User: The target is an ArsR/SmtB family transcription factor from Micrococcales.

Target sequence: MNADMQARDLELVGEAVEVFRLLADETRLRVLCLLLDAELTVGELAERLDRPAPGVSQHLARLRRGRLVATRRDGHHVHYSIADDHAAQMVTDALRHAEHGQGGTPRHHQFDAADSLSAPATQVAP

Starting minibinder: GIQQIAAFGNDNRNYQAWEVKGAYFFQVMNFKTGESQYFLLTEEQAEELLKVDEKDELKLGKKLMKSAKKISKEEFERRIKKLEQ

Predicted starting complex, target first:
Amino acid sequence: MNADMQARDLELVGEAVEVFRLLADETRLRVLCLLLDAELTVGELAERLDRPAPGVSQHLARLRRGRLVATRRDGHHVHYSIADDHAAQMVTDALRHAEHGQGGTPRHHQFDAADSLSAPATQVAP
Amino acid sequence: GIQQIAAFGNDNRNYQAWEVKGAYFFQVMNFKTGESQYFLLTEEQAEELLKVDEKDELKLGKKLMKSAKKISKEEFERRIKKLEQ
């Protein structure tokens, strides 16, 4: 049991690394933040991110494959939501950690896109 | 504006379809390579996507990869940008 548990845990590390790779992108993390409390279309996400919808959809495709977001078809619209409580917790914890690093008062309740991440995105040159 | 009318896939591919001012577009991403293929859809092909049951989506996606008019990434982006203006 113990040796098998250690080997199984090490295999899960590889899977966990892939989740962190998905989270290690500013646009993808902003998408996840917006979905914490809302079910949104690509158009709504693109508008709030001030980015072209096709580019946002590429990030959503990766997030969906990684099971961090889910889709629901409503007639002629596709709606995106955060996949489950684990995905939401990972995003919330990352925000709380970043908030503590800045020395501010923690804000760990619902995410408000108009309030907390409305500052201009930092430009990232490749 | 631009509207996403389909988004589905499996571990290998993502299929997406778009409507922009009455024109229809289709994109297929290969997750292993990171490469995408781009297509124009006819109105009839888009209607197939709008009517398809969830269980048949992957089959239709593969059918459209074979039957839809393939275009380059540059042409896909150019057409969408022009229509949004």

Expert: All structures and binding effects discussed here are computational predictions, not measurements.

User: What happens with Gln4→Val and Leu49→Phe in the binder?

Expert: The predicted effect is neutral, so the starting design remains the parent sequence. In the first strand, Val4 keeps touching target Val42 and trades glutamine's hydrogen bond to target Tyr80 for backbone pairing with Val78. In the first helix, position 49 bonds to target Arg73 through its backbone, which phenylalanine does too.

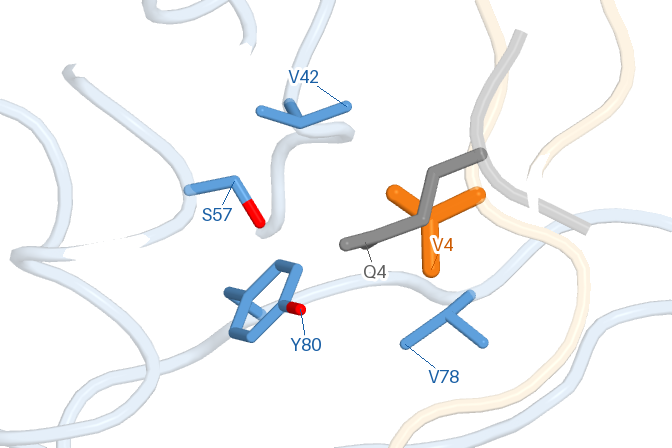
Gln4→Val near target Val42, Val78 and Tyr80, with the old side chain gray, the new one orange and target residues blue. These views use one predicted model apiece and draw its polar contacts as dashes; the description keeps to bonds found in a majority of the models.

User: And Phe8→Tyr with Gly9→Glu, both in the first strand?

Expert: This candidate has a strongly negative predicted effect. Tyr8, like phenylalanine, only grazes target Arg64, while Glu9 gains a salt bridge to it. However, binder residues 49 and 52 lose their backbone bonds to target Arg73. Replacing a flexible glycine may strain the strand, though neither substitution is isolated.

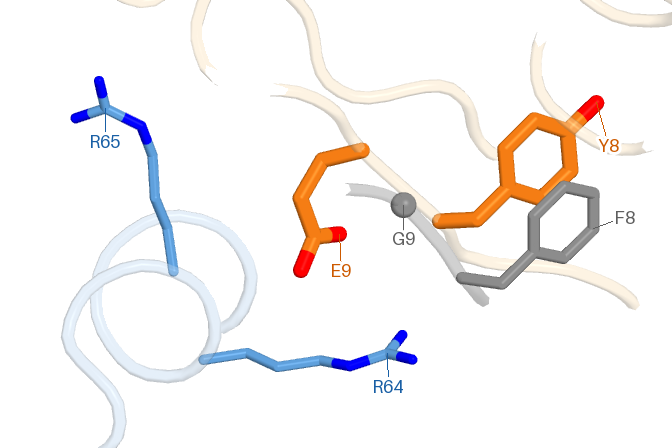
Phe8→Tyr and Gly9→Glu beside target Arg64 and Arg65.

User: What about Asn14→Val and Gln16→Ser in the second strand?

Expert: Their predicted effect is negative. Val14 rests on target Ala61 as asparagine does, but Ser16 loses glutamine's hydrogen bond to target Ser57, probably because it is too short.

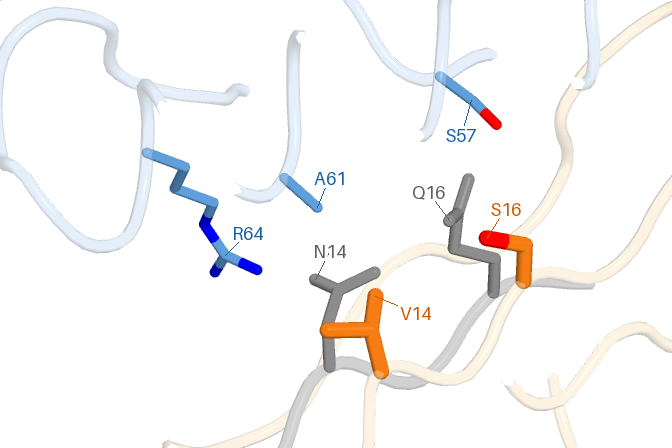
Asn14→Val and Gln16→Ser with target Ser57, Ala61 and Arg64.

User: How do Gln4→Met and Asp11→Asn fare?

Expert: The prediction is negative. Met4 lies against target Val42, Val78 and Tyr80 but gives up the Tyr80 hydrogen bond, as valine does without a net penalty. Loop residue 11 keeps its backbone bond to target Arg65 while losing a negative charge near it. The cause is unclear.

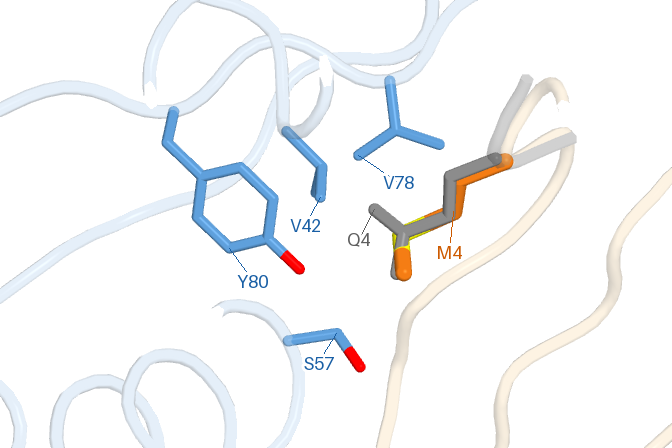
Gln4→Met among target Val42, Val78 and Tyr80.

User: What do Ile2→Leu and Arg13→Ile do?

Expert: The predicted effect is neutral. Near the binder's N-terminus, Ile2 only brushes target Ala53, whereas Leu2 settles against target Pro54. Position 13, in the second strand, has no lasting target contact either way.

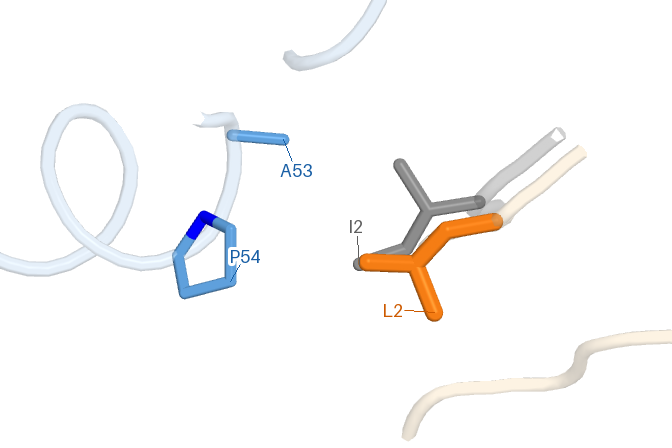
Ile2→Leu next to target Ala53 and Pro54.

User: Suppose Ile2→Leu comes with Trp18→Phe instead?

Expert: Again the prediction is essentially unchanged. Leu2 covers target Ala53 and Pro54. In the second strand, the smaller Phe18 ring stays on target Ser57 but no longer reaches Val42, a loss that appears tolerable here.

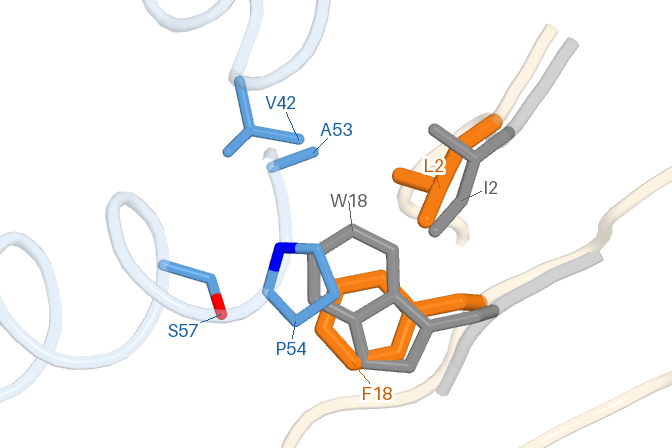
Trp18→Phe and Ile2→Leu with target Val42, Ala53, Pro54 and Ser57.

User: And Asp11→Ser with Glu54→Arg?

Expert: This candidate is predicted to be neutral. Ser11 retains the backbone bond to target Arg65, so that contact does not need aspartate. In the binder's second helix, Arg54 reaches the backbone of target Thr71, where glutamate has no stable contact, but brings no net gain.

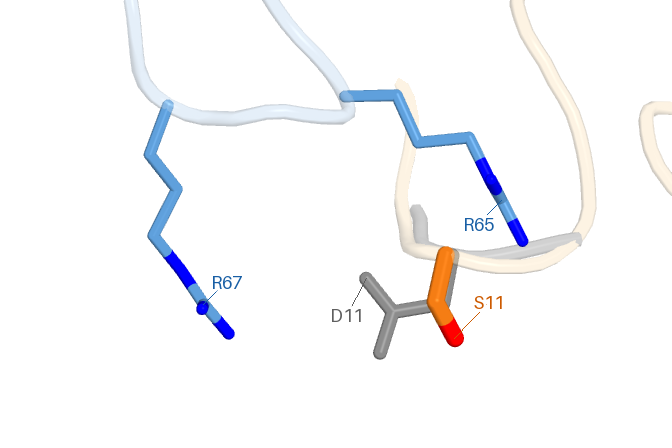
Asp11→Ser near target Arg65 and Arg67.

User: What follows from Ile2→Val and Leu49→Lys?

Expert: A strongly negative predicted effect. Val2 sits more closely on target Ala53. Lys49 keeps the backbone bond to target Arg73 but puts a positive charge beside that arginine. Repulsion is a plausible cause, since uncharged phenylalanine is tolerated there.

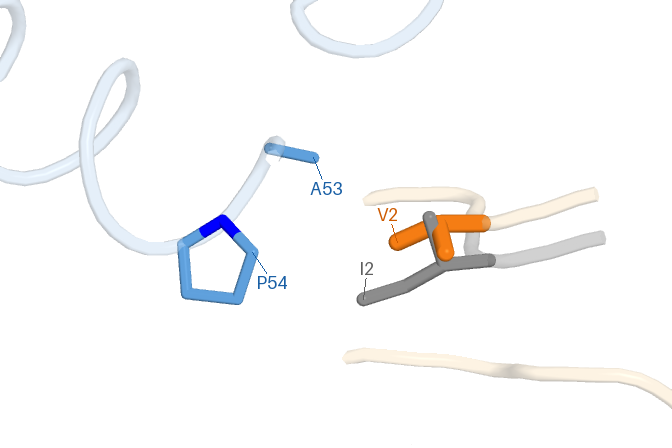
Ile2→Val beside target Ala53 and Pro54.

User: How about Ile5→Val and Phe8→Trp?

Expert: The predicted effect is neutral. Ile5, in the first strand, skims target His76 and Val78; Val5 leans on His76 and bonds through its backbone to target Arg73. That may offset binder residues 49, 50 and 52 losing their hold on Arg73 and His76. Trp8 remains marginal to target Arg64.

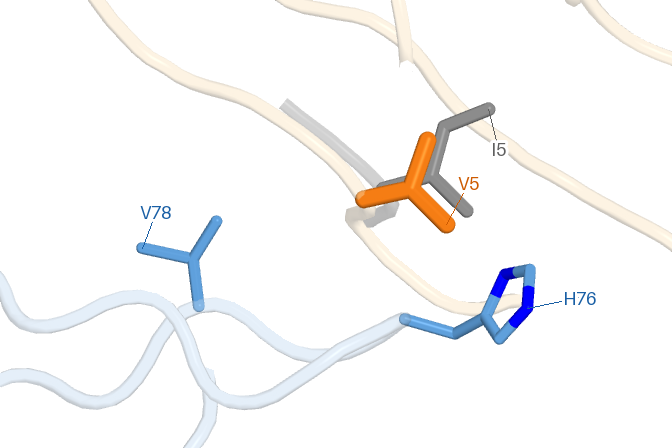
Ile5→Val near target His76 and Val78.

User: What if Gln4→Ser is paired with Leu50→Ser?

Expert: The prediction turns strongly negative. Ser4 pairs backbones with target Val78 but leaves both Val42 and Tyr80. In the first helix, Ser50 gains a backbone bond to target Arg73 but loses leucine's packing on His76. The new bonds apparently cannot replace the side-chain packing.

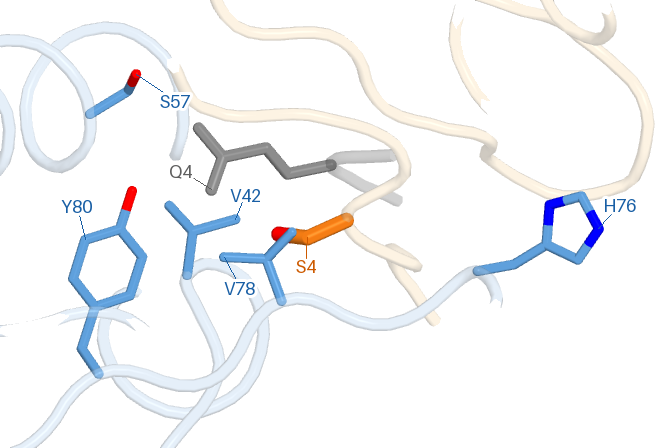
Gln4→Ser with target Val42, Val78 and Tyr80.

User: And Ile5→Leu with Phe31→Tyr?

Expert: These have a negative predicted effect. Leu5 gains firmer contact with target His76. Loop residue Phe31 lies across target Ala61, Arg62 and Arg65, whereas tyrosine bonds to the Ala61 backbone and leaves Arg62. Its hydroxyl may shift the ring unfavorably, but Leu5 could also be responsible.

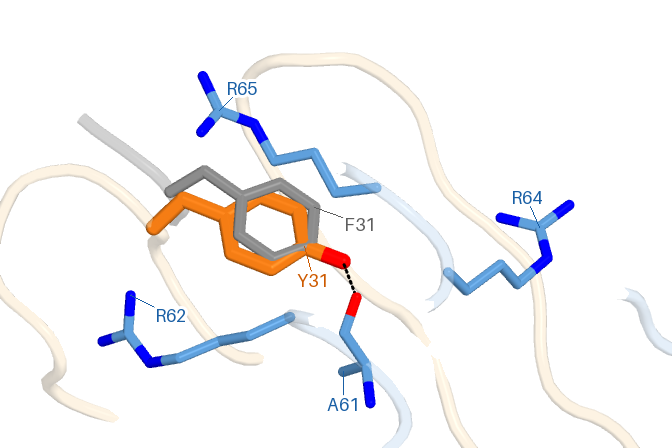
Phe31→Tyr against target Ala61, Arg62 and Arg65.

User: What comes of Ala6→Leu and Leu50→Val?

Expert: The predicted effect is negative. First-strand Ala6 just grazes target Val78, while Leu6 presses on target Arg73, and binder Leu49 loses its bond to that arginine. Val50 hardly reaches target His76. As with serine, shortening position 50 may be costly.

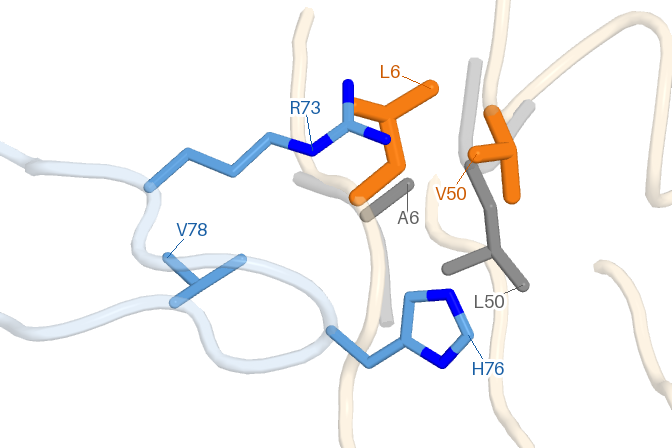
Ala6→Leu and Leu50→Val near target Arg73, His76 and Val78.

User: What about Gln27→Thr and Met29→Lys in the third strand?

Expert: Together they are predicted to be strongly negative. Thr27 drops a faint contact with target Gln58, and Lys29 loses most of methionine's packing on it. Lysine also brings positive charge to an arginine-rich helix of the target, which may add to the cost.

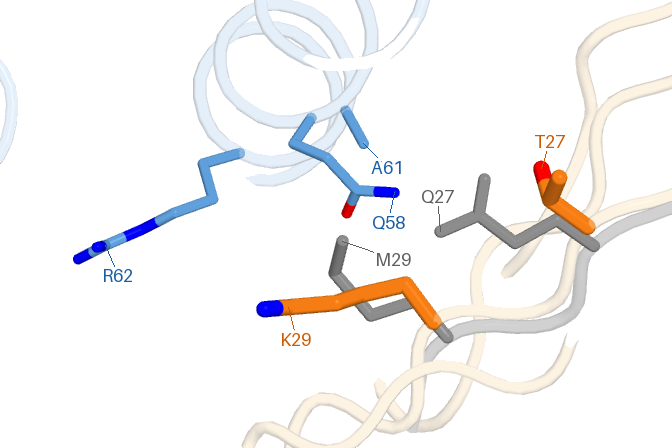
Gln27→Thr and Met29→Lys with target Gln58, Ala61 and Arg62.

User: How do Asn14→Asp and Gln27→Met fare?

Expert: The predicted effect is positive, and this candidate becomes the parent sequence. Asp14 keeps asparagine's shape and contact with target Ala61 while adding a salt bridge to Arg64. Met27 turns a glancing contact with target Gln58 into packing. Binder Gln16 also engages target Ser57 more fully, and binder Tyr38 bonds to Gln58. Either substitution could contribute.

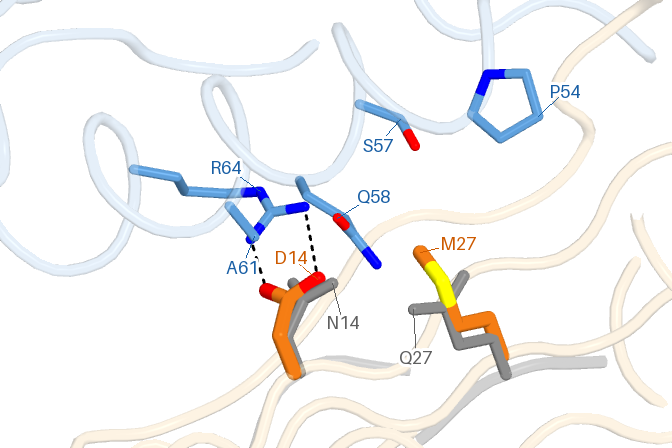
Asn14→Asp and Gln27→Met with target Gln58, Ala61 and Arg64.

User: On that parent sequence, what do Ile5→Leu and Gln16→Asn do?

Expert: They have a negative predicted effect. Leu5 loosens the contact isoleucine now makes with target His76. Asn16, one carbon shorter than glutamine, loses the hydrogen bonds to target Ser57's side chain and backbone, echoing serine. Binder residues 3 and 4 also lose bonds to target His77 and Val78.

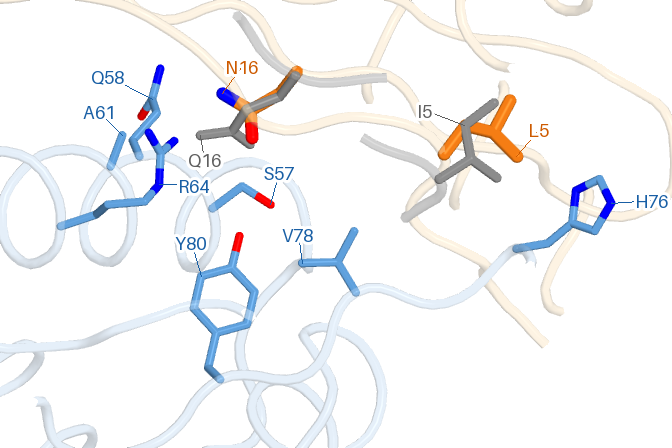
Ile5→Leu and Gln16→Asn near target Ser57, Ala61 and His76.

User: And Ala7→Phe with Asp14→Tyr?

Expert: The prediction is strongly negative. In the first strand, phenylalanine replaces alanine's light touches with packing on target Leu60, Ala61, Arg64, Thr71, Val78 and Tyr80. Tyr14 lies against Ala61 and Arg64 but forfeits the salt bridge. That loss, or crowding by the rings, may outweigh the added surface.

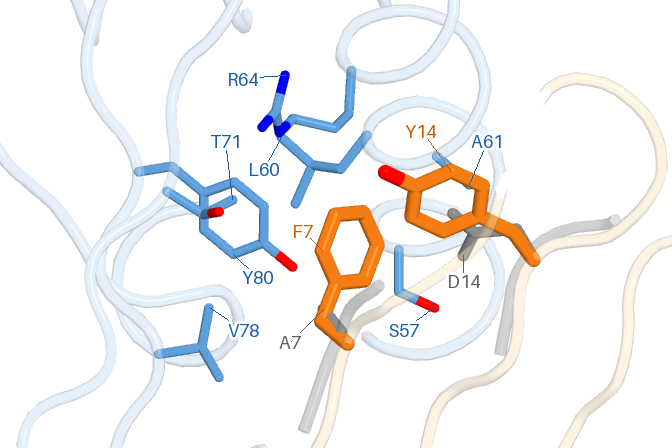
Ala7→Phe and Asp14→Tyr among target Leu60, Ala61, Arg64, Thr71, Val78 and Tyr80.

User: What happens with Gln3→Glu and Met29→Asp?

Expert: This candidate's predicted effect is negative. First-strand Glu3 preserves glutamine's hydrogen bond and packing with target His77. Asp29 bonds to target Gln58 but loses methionine's reach to Ala61 and Arg62. With either charge faring poorly, position 29 seems to prefer a long nonpolar side chain.

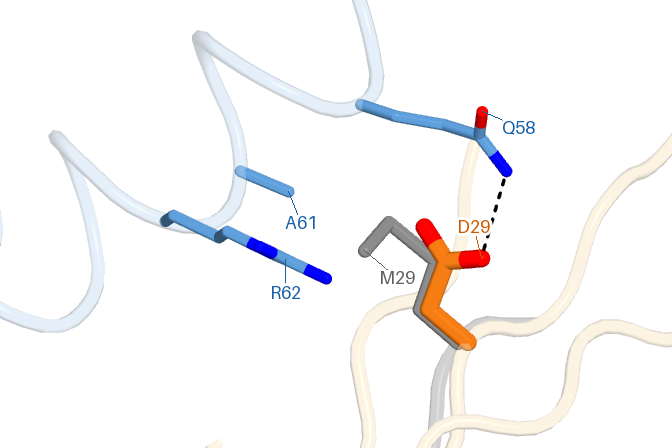
Met29→Asp beside target Gln58, Ala61 and Arg62.

User: How about Gln3→Asn and Met27→Thr?

Expert: The predicted effect is positive, making this the parent sequence. The shorter Asn3 keeps the target His77 contacts and adds a hydrogen bond to the His76 backbone. Thr27 gives up methionine's packing on target Gln58, while binder Ile2 and Trp18 gain contacts around target Val42, Ala53 and Pro54. Neither substitution is isolated, but Thr27's presence here suggests Lys29 drives the earlier penalty.

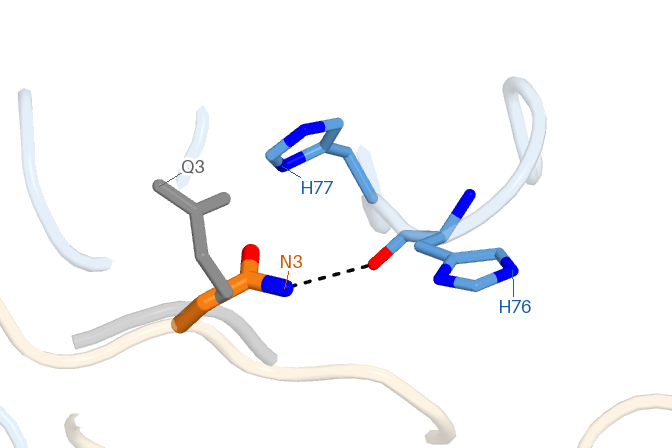
Gln3→Asn next to target His76 and His77.

User: Which design is best overall?

Expert: This last candidate, which carries Gln3→Asn, Asn14→Asp and Gln27→Thr. It is predicted to bind far better than the start, with a confidently modelled interface.

Final sequence: GINQIAAFGNDNRDYQAWEVKGAYFFTVMNFKTGESQYFLLTEEQAEELLKVDEKDELKLGKKLMKSAKKISKEEFERRIKKLEQ

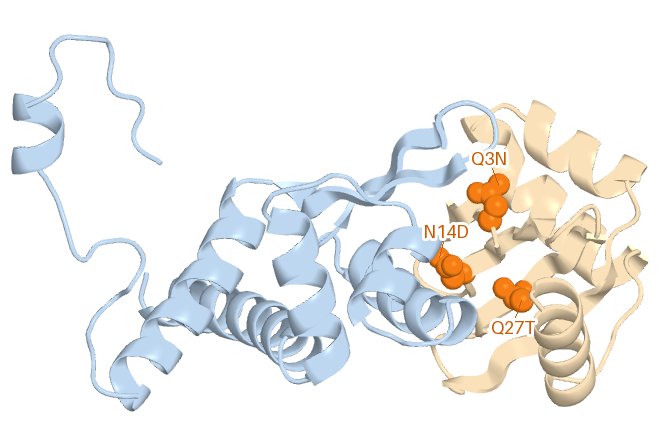
The final complex, with the target pale blue, the binder pale orange and side chains that differ from the start as orange spheres.

User: So what does this target want from a binder?

Expert: Along the target's strands, the predictions favor a short amide at binder position 3, bonding to His76 and His77. Position 4 needs enough side chain to reach target Val42, and leucine at 50 covers His76. Along the target's helices, they favor aspartate at binder position 14 facing Arg64, glutamine at 16 reaching Ser57, an aromatic ring at 18, methionine at 29 on Gln58, and phenylalanine at 31 across Ala61, Arg62 and Arg65. Binder positions 11 and 49 hold target Arg65 and Arg73 through their backbones and tolerate some variation.

The predictions disfavor lysine at 49, either charge at 29, shorter side chains at 16 or 50, and bulky rings at 7 and 14 together. These preferences are inferred from paired substitutions, and an added contact alone does not ensure better predicted binding.